# A nanobody against a HicA family toxin

## The starting interface

The starting design is a nanobody (VHH) that sets all three of its binding loops, CDR1 to CDR3, against the arginine-rich strands of its target, a HicA family toxin from a type II toxin-antitoxin system. The structures and binding changes described here are predictions, not measurements.

Target sequence: MTPLPVVSARRLVEALEKIGYVVDRQRGSHLILRNQNPPHRRLTVPDHKEIAKGTLRAILRQAGLTVEEFQSLL

Starting design: EVKLVESGGGLVQPGGSLRLSCAASGFTFSDSLMGWYRQTPGKQRDLVADIFDDGGTFYGDSVKGRFTISRDNTKNTVYLQMNSLKPEDTAVYYCAALDVESPGTDYWGQGTQVTVSS

Modelled complex:
Amino acid sequence: MTPLPVVSARRLVEALEKIGYVVDRQRGSHLILRNQNPPHRRLTVPDHKEIAKGTLRAILRQAGLTVEEFQSLL
Amino acid sequence: EVKLVESGGGLVQPGGSLRLSCAASGFTFSDSLMGWYRQTPGKQRDLVADIFDDGGTFYGDSVKGRFTISRDNTKNTVYLQMNSLKPEDTAVYYCAALDVESPGTDYWGQGTQVTVSS
Repeated sequence: MTPLPVVSARRLVEALEKIGYVVDRQRGSHLILRNQNPPHRRLTVPDHKEIAKGTLRAILRQAGLTVEEFQSLL
Repeated sequence: EVKLVESGGGLVQPGGSLRLSCAASGFTFSDSLMGWYRQTPGKQRDLVADIFDDGGTFYGDSVKGRFTISRDNTKNTVYLQMNSLKPEDTAVYYCAALDVESPGTDYWGQGTQVTVSS
């Protein structure tokens, strides 16, 4: 089991951009990302300096990423 | 308790129109991200459209220009106007409330059948 890295919203967004996500808008303290490739998945990322582990796990699950795949994007 | 109740589905000929409605309760609708998805047997739900609290919208590629999502915050209702319907639009259509309280916490209605017969 690969340890879950500690990342900021900025680092997480940069990693997700490598697999086709773009920031669609900011909604309060949250960033809304949309994948440019079908099926155009949407993710919501809290704009925090450190993303809570539970939140990061939920985001990776929605993106269809394993921790190993996510680490390869950092 | 979050409740989403879809209505307006039915049988329509190609080229026809339908308007779907979704009555929502159990959360702050005016702050919500709402969407319409559709599903055919054996496939995953596909995004049709979503609409943000500020009125910003996004449409799936196959429905752009034909479908319009809208909301009425005074009635806690989201709508999908479907024009120029095609047989490939045949599906169960689901209303969704997305990211309720936290990312990925989504709620779904029971679905309403839309059938476009050739």

Residues are numbered sequentially along each chain, not by an antibody scheme.

The binder's Asp50, Asp53, Asp54 and Asp99 form salt bridges with the target's Arg34, Arg27, Arg25 and Arg42, respectively. Binder Leu33 and Leu98 rest against target Arg42, while binder Phe52 lies against target Arg25, Arg27 and Ile32. Every substitution is in the binder, and each mutant is built from and compared with the best design so far.

## The loops against the target's strands

Q: What happens on changing aspartate 50 to tyrosine and aspartate 53 to tryptophan?

A: The mutant ranks lower. The aspartates pair with target Arg34 and Arg27, and with aromatic rings in their place the binder cannot be positioned reliably. Lost charge pairing is a plausible cause, though neither substitution can be blamed alone.

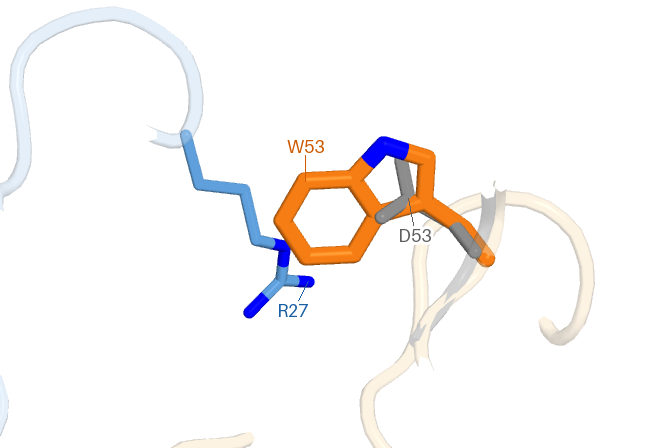
Aspartate 53 to tryptophan, laid onto the earlier pose beside target Arg27, with the old side chain gray, the new one orange and the target blue. Here and below, any dashes link polar atoms that lie close in one sampled model; the text follows the consensus of the predictions, so the two can differ.

Q: How does aspartate 53 to proline fare?

A: It is predicted to impair binding. Proline cannot keep the salt bridge to target Arg27, and no dependable arrangement emerges. Its ring also restricts the backbone, so both charge and CDR2 shape may matter.

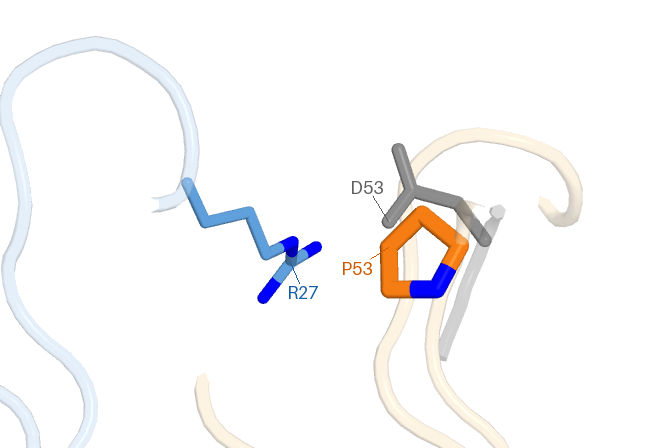
Aspartate 53 to proline, laid onto the earlier pose beside target Arg27.

Q: What follows from leucine 33 to glutamine with phenylalanine 52 to methionine?

A: Computed binding goes down. The original residues cover target Arg42, Arg25, Arg27 and Ile32, while the new contacts are uncertain. A polar amide and a flexible chain may cover that surface less well, but their effects cannot be separated.

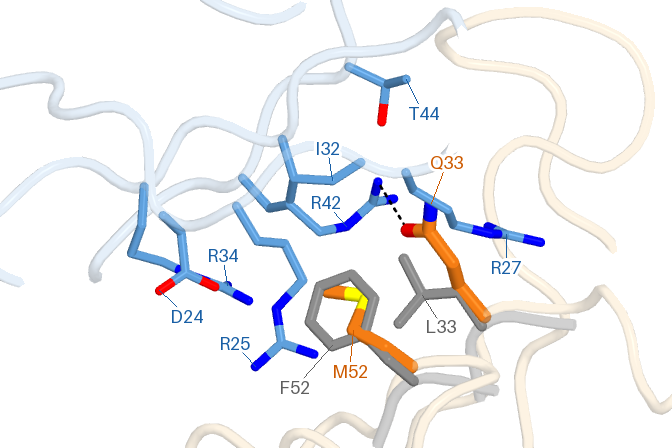
Leucine 33 to glutamine and phenylalanine 52 to methionine, with target residues including Arg25, Arg27, Ile32 and Arg42.

Q: What does leucine 33 to glutamate do in CDR1?

A: It is expected to hurt. Leucine lies against target Arg42, and although glutamate could pair with an arginine, the mutant has no reliable placement. Arginine also has a hydrocarbon stem, which may explain why a nonpolar neighbor suits it here.

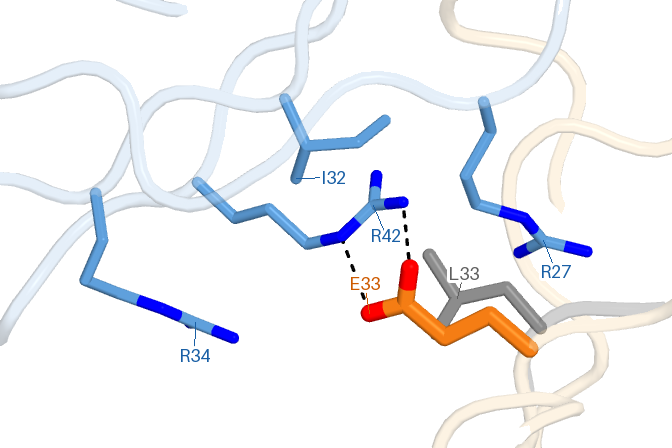
Leucine 33 to glutamate, with target Arg27, Ile32, Arg34 and Arg42.

Q: What about leucine 33 to glutamine with proline 103 to threonine?

A: This mutant is less likely to bind, by the model. Leucine meets target Arg42, and the CDR3 proline meets target Thr44 and Pro46; where their replacements sit is unclear. Reduced nonpolar contact or a looser loop could contribute.

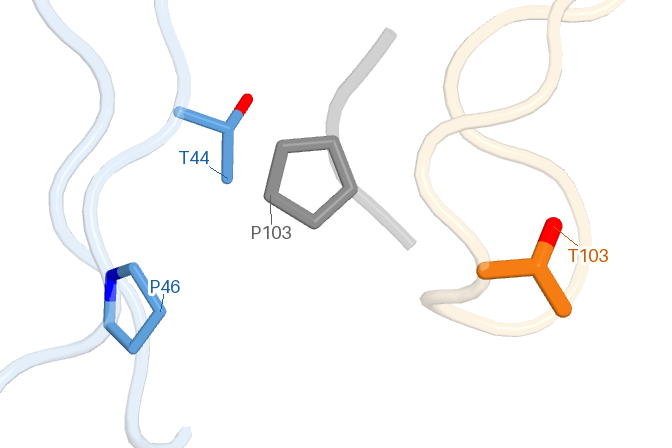
Proline 103 to threonine, laid onto the earlier pose beside target Thr44 and Pro46.

Q: How does phenylalanine 58 to tyrosine compare?

A: It ranks lower, so the starting design remains the best so far. This CDR2 ring touches target Arg34 and His40. Adding a hydroxyl leaves the complex uncertain, and the contacts do not explain why.

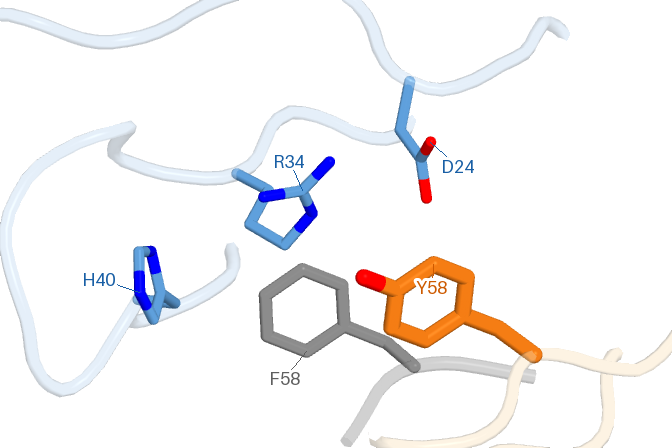
Phenylalanine 58 to tyrosine, with target Asp24, Arg34 and His40.

Q: What does valine 100 to leucine do in CDR3?

A: It is predicted to improve binding and is carried forward. Valine makes no lasting contact, whereas leucine reaches target Arg27 and Ile32 and forms a backbone hydrogen bond with target His30. Its extra carbon probably helps span a gap. Target Arg27 also gains salt bridges from binder Asp31 and Glu101, and packing from binder Asp53.

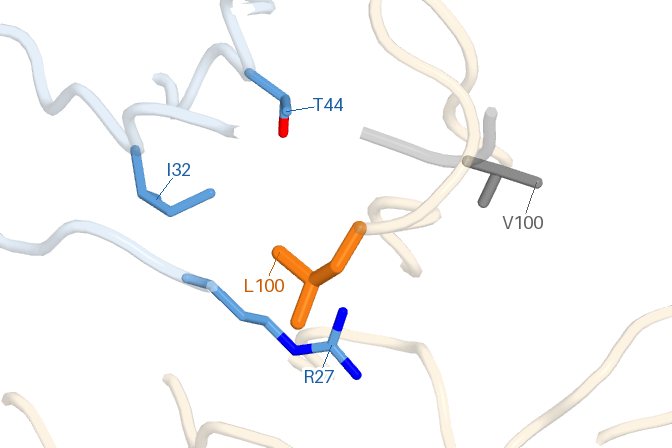
Valine 100 to leucine, with the old binder laid onto the new pose near target Arg27, Ile32 and Thr44.

## CDR1 and CDR2 around target Arg25, Ile32 and Arg34

Q: With Leu100 in place, what is the effect of phenylalanine 52 to aspartate?

A: Computed binding goes down sharply. In the best design so far, the ring contacts target Arg25, Ile32 and Arg42. Aspartate trades these for a salt bridge to Arg25, while binder Asp54 loses its own bridge to that residue. Added charge apparently cannot replace the ring's broad surface.

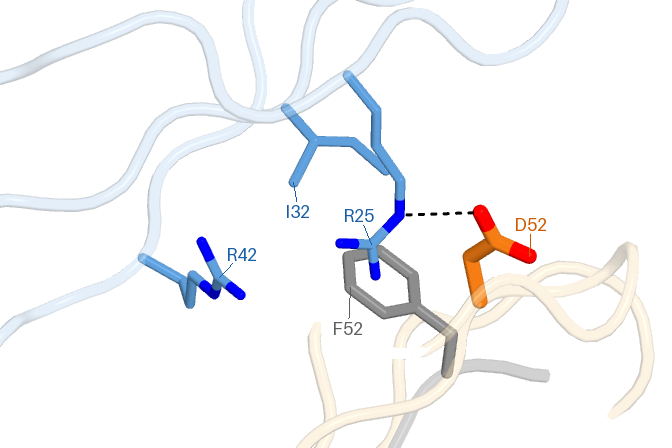
Phenylalanine 52 to aspartate, with target Arg25, Ile32 and Arg42.

Q: How does leucine 33 to isoleucine fare?

A: The mutant ranks lower. Isoleucine keeps the contact with target Arg42 and adds target Ile32, but binder Asp31, Asp53 and Leu100 each lose an interaction with target Arg27. Branching closer to the backbone may disturb that cluster.

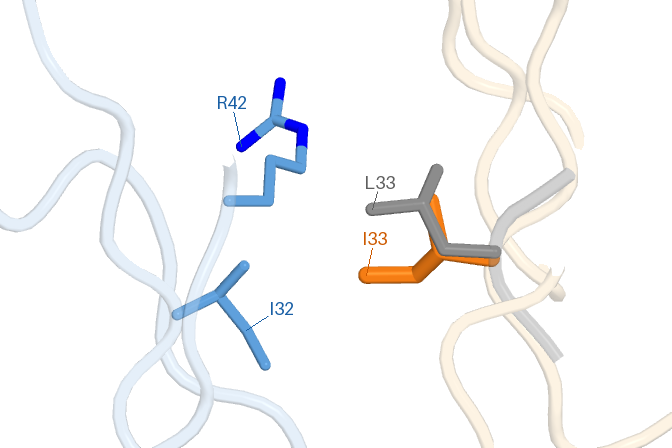
Leucine 33 to isoleucine, with target Ile32 and Arg42.

Q: What comes of pairing phenylalanine 52 to leucine with phenylalanine 58 to tyrosine?

A: The pair is expected to hurt. Leu52 touches target Arg25 and Arg27 but gives up Ile32 and Arg42, while Tyr58 keeps target Arg34 and adds Asp24. The binder shifts, and its framework Leu47 loses hold of target Pro39 and His40. New salt bridges from binder Asp50 seem not to compensate.

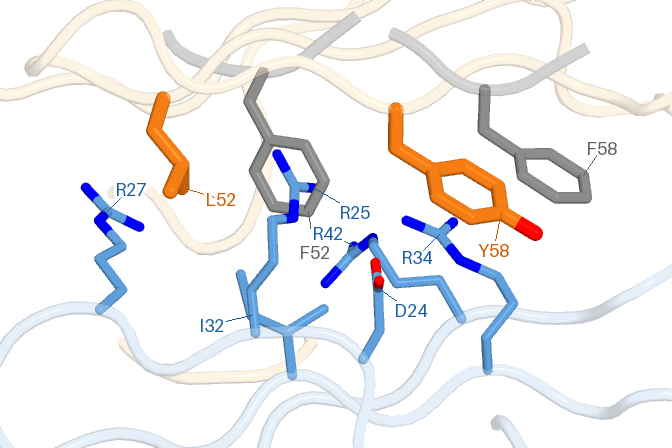
Phenylalanine 52 to leucine and phenylalanine 58 to tyrosine, with target Asp24, Arg25, Arg27, Ile32, Arg34 and Arg42.

Q: What about phenylalanine 58 to tryptophan?

A: Computed binding stays about the same, and phenylalanine is retained. The larger ring keeps target Arg34 and adds His40. Other contacts form too, but binder Asp106 loses its salt bridge to target Arg41, so gains and losses may cancel.

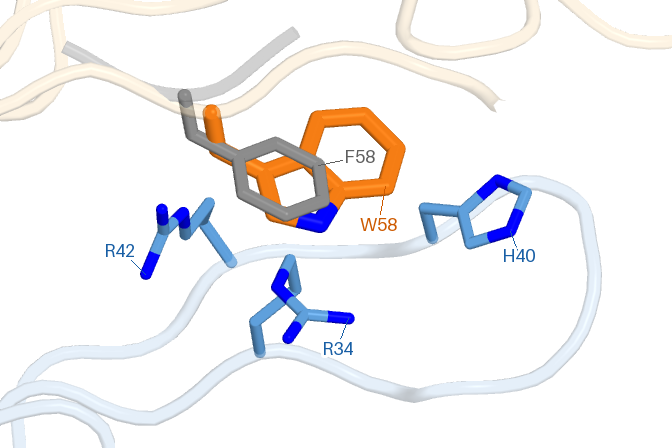
Phenylalanine 58 to tryptophan, with target Arg34, His40 and Arg42.

Q: What follows from aspartate 54 to tyrosine?

A: The mutant is far less likely to bind, by the model. A neutral ring replaces the acid that pairs with target Arg25, and no trustworthy complex results. That salt bridge appears to be an important anchor for CDR2.

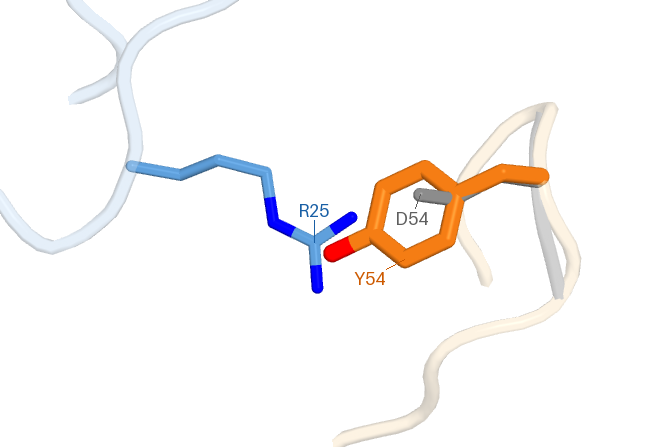
Aspartate 54 to tyrosine, laid onto the earlier pose beside target Arg25.

## The surface around target Arg42

Q: What happens with leucine 33 to phenylalanine and aspartate 106 to phenylalanine?

A: The mutant ranks far lower. Position 33 moves its contact from target Arg42 to Arg27 and Ile32. In CDR3, Phe106 leans on target Arg42 but forfeits aspartate's salt bridge to target Arg41 and hydrogen bond to target Gln62. Losing those polar links may be costly, though either substitution could be responsible.

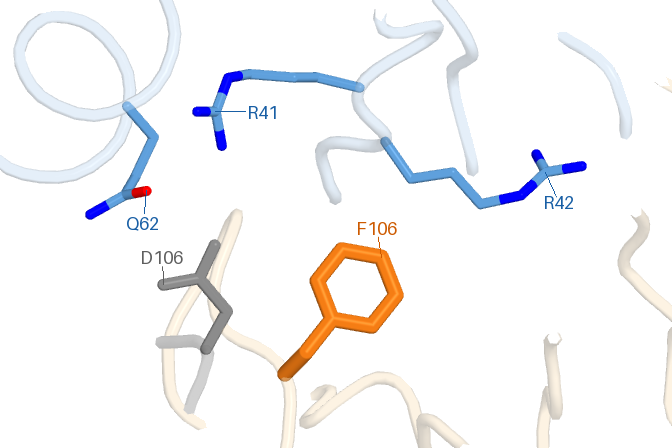
Aspartate 106 to phenylalanine, with target Arg41, Arg42 and Gln62.

Q: What does leucine 98 to aspartate do?

A: It is predicted to impair binding severely. This CDR3 leucine nestles against target Arg42 and Leu43, whereas the aspartate mutant cannot be placed with confidence. The site seems to need nonpolar bulk despite the nearby positive charge.

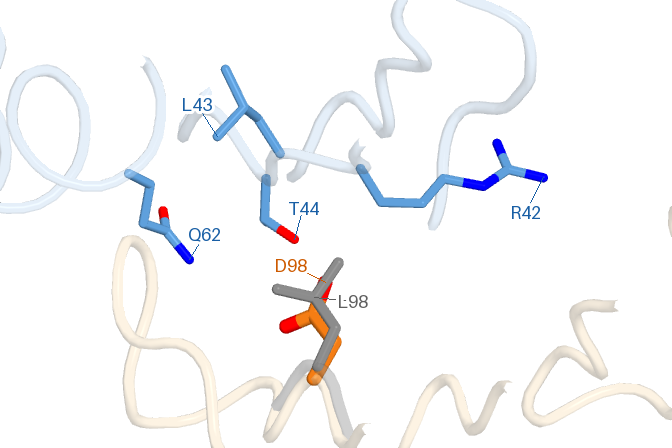
Leucine 98 to aspartate, laid onto the earlier pose near target Arg42, Leu43, Thr44 and Gln62.

Q: How does phenylalanine 52 to tryptophan compare?

A: Computed binding goes down. Tryptophan keeps target Arg25 and Ile32 and reaches Asp24, but leaves Arg42. Binder Asp31, Asp53 and Leu100 also lose interactions with target Arg27, suggesting that the double ring unsettles its neighbors.

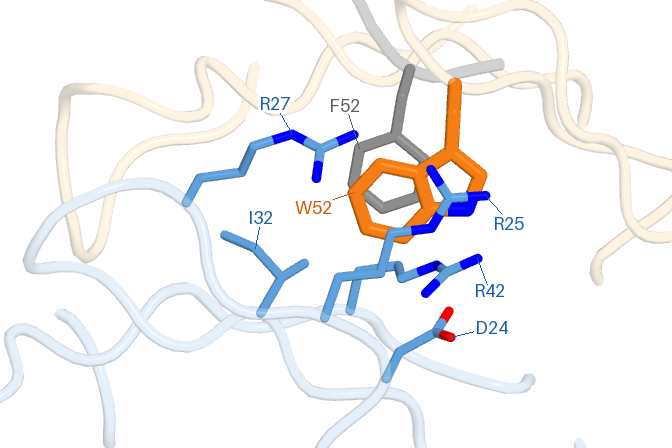
Phenylalanine 52 to tryptophan, with target Asp24, Arg25, Arg27, Ile32 and Arg42.

Q: What comes of alanine 96 to tyrosine with aspartate 106 to glutamate?

A: Computed binding goes up greatly, and both substitutions are carried forward. Ala96 has no stable contact, and Tyr96 only grazes target Arg42. Glu106 preserves the links to target Arg41 and Gln62, and its longer chain also lies against Gln62. Binder framework Tyr37 gains a hydrogen bond to the backbone of target His40. The fit may be snugger overall, but neither substitution can take the credit alone.

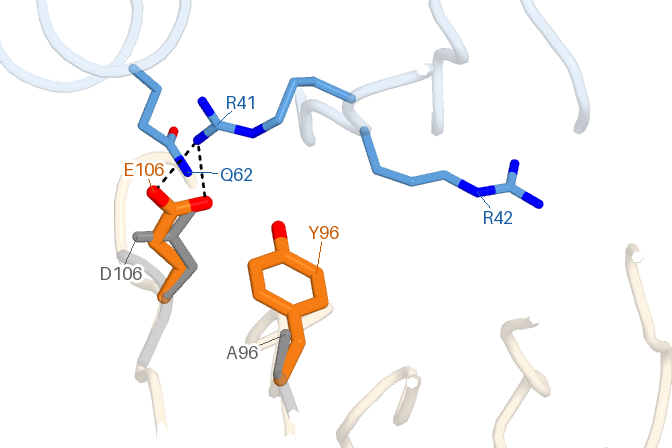
Alanine 96 to tyrosine and aspartate 106 to glutamate, with target Arg41, Arg42 and Gln62.

Q: On this background, how does leucine 98 to asparagine fare?

A: It is expected to hurt badly. Leucine's packing against target Arg42 gives way to glancing contact with Arg42, Thr44 and Gln62, and binder Leu100 loses target Ile32. Since asparagine is neutral, the problem it shares with aspartate is probably the loss of leucine's shape and nonpolar surface.

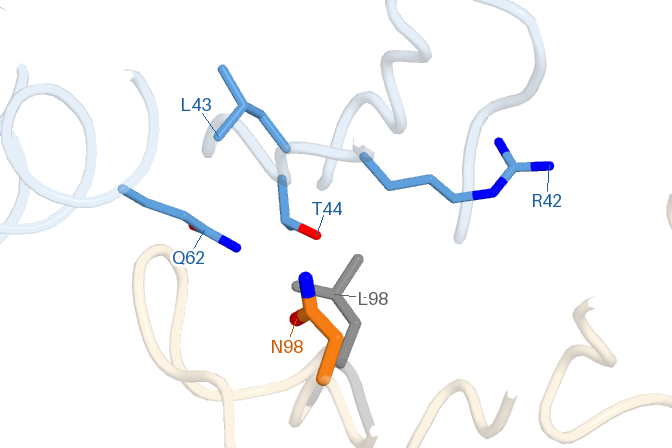
Leucine 98 to asparagine, with target Arg42, Leu43, Thr44 and Gln62.

Q: What about aspartate 31 to tyrosine with leucine 98 to isoleucine?

A: The mutant ranks much lower. Tyr31 touches target Arg27 without the former salt bridge, and Ile98 only brushes target Arg42 and Thr44. The binder's framework also loses hydrogen bonds to target His40. Lost charge, altered branching or both may account for the drop.

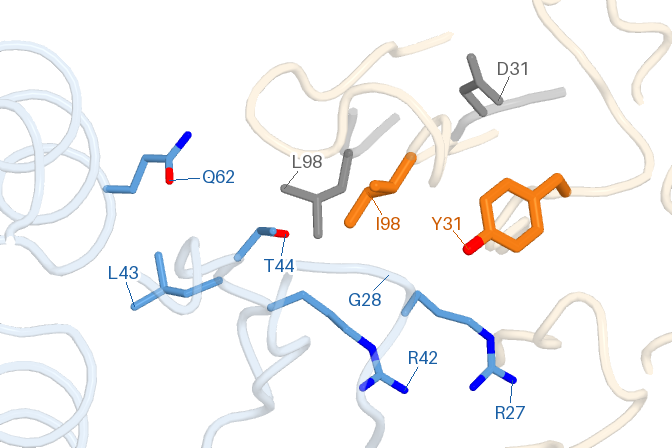
Aspartate 31 to tyrosine and leucine 98 to isoleucine, with target residues including Arg27, Arg42 and Thr44.

Q: What is the effect of phenylalanine 52 to tyrosine?

A: The mutant is more likely to bind, by the model, and the substitution is kept. Tyrosine retains the ring's contacts with target Arg25, Ile32 and Arg42, touches target Asp24, and hydrogen bonds to both Asp24 and Arg42. Its hydroxyl appears to add polar partners without sacrificing fit. Binder Asp99 also gains a backbone hydrogen bond with target Thr44.

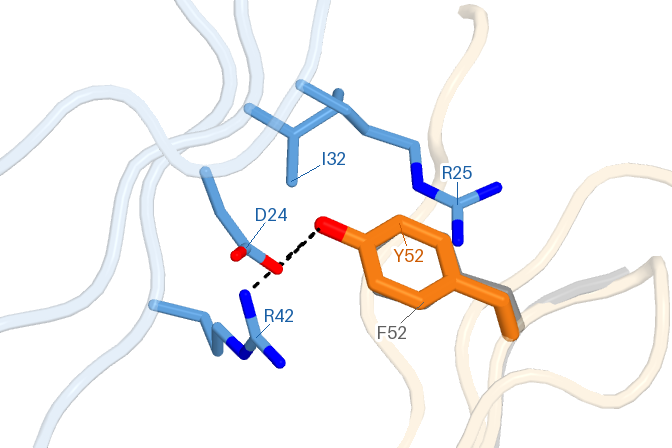
Phenylalanine 52 to tyrosine, with target Asp24, Arg25, Ile32 and Arg42.

## The whole interface

The best design overall combines phenylalanine 52 to tyrosine, alanine 96 to tyrosine, valine 100 to leucine and aspartate 106 to glutamate. It ranks far higher than the start, and its interface is predicted with confidence.

Final design: EVKLVESGGGLVQPGGSLRLSCAASGFTFSDSLMGWYRQTPGKQRDLVADIYDDGGTFYGDSVKGRFTISRDNTKNTVYLQMNSLKPEDTAVYYCYALDLESPGTEYWGQGTQVTVSS

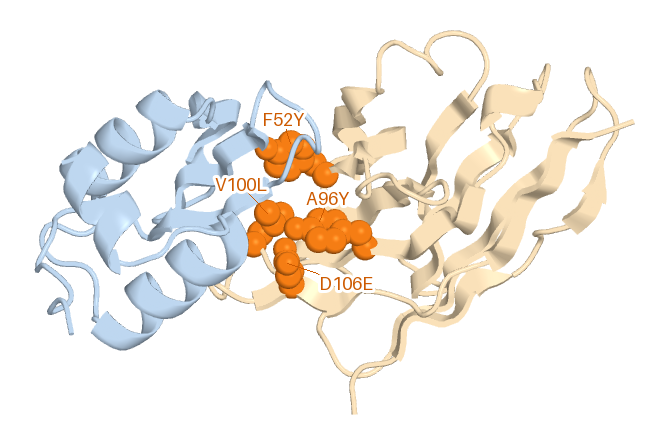
The whole final complex, with the target pale blue, the binder pale orange and the side chains that differ from the start as orange spheres.

The predictions favor a binder that offers this target's arginines both negative charge and nonpolar surface. In the best design, binder Asp31, Asp53 and Glu101 surround target Arg27, binder Asp54 pairs with target Arg25, and binder Asp50 pairs with target Arg42. Binder Glu106, favored together with Tyr96, engages target Arg41 and Gln62.

For packing, the predictions favor leucine at binder positions 33 and 98, against target Arg42, and at 100, against target Arg27 and Ile32. Binder position 52 does best with tyrosine, which both packs and hydrogen bonds. Position 58 accepts phenylalanine or tryptophan, but ranks lower with tyrosine.

They argue against replacing salt-bridging acids with aromatic rings or proline, and against putting acids at 33, 52 or 98 merely because an arginine is near. Even isoleucine at 33 or tryptophan at 52 is expected to hurt, so a new contact is best judged alongside what its neighbors lose.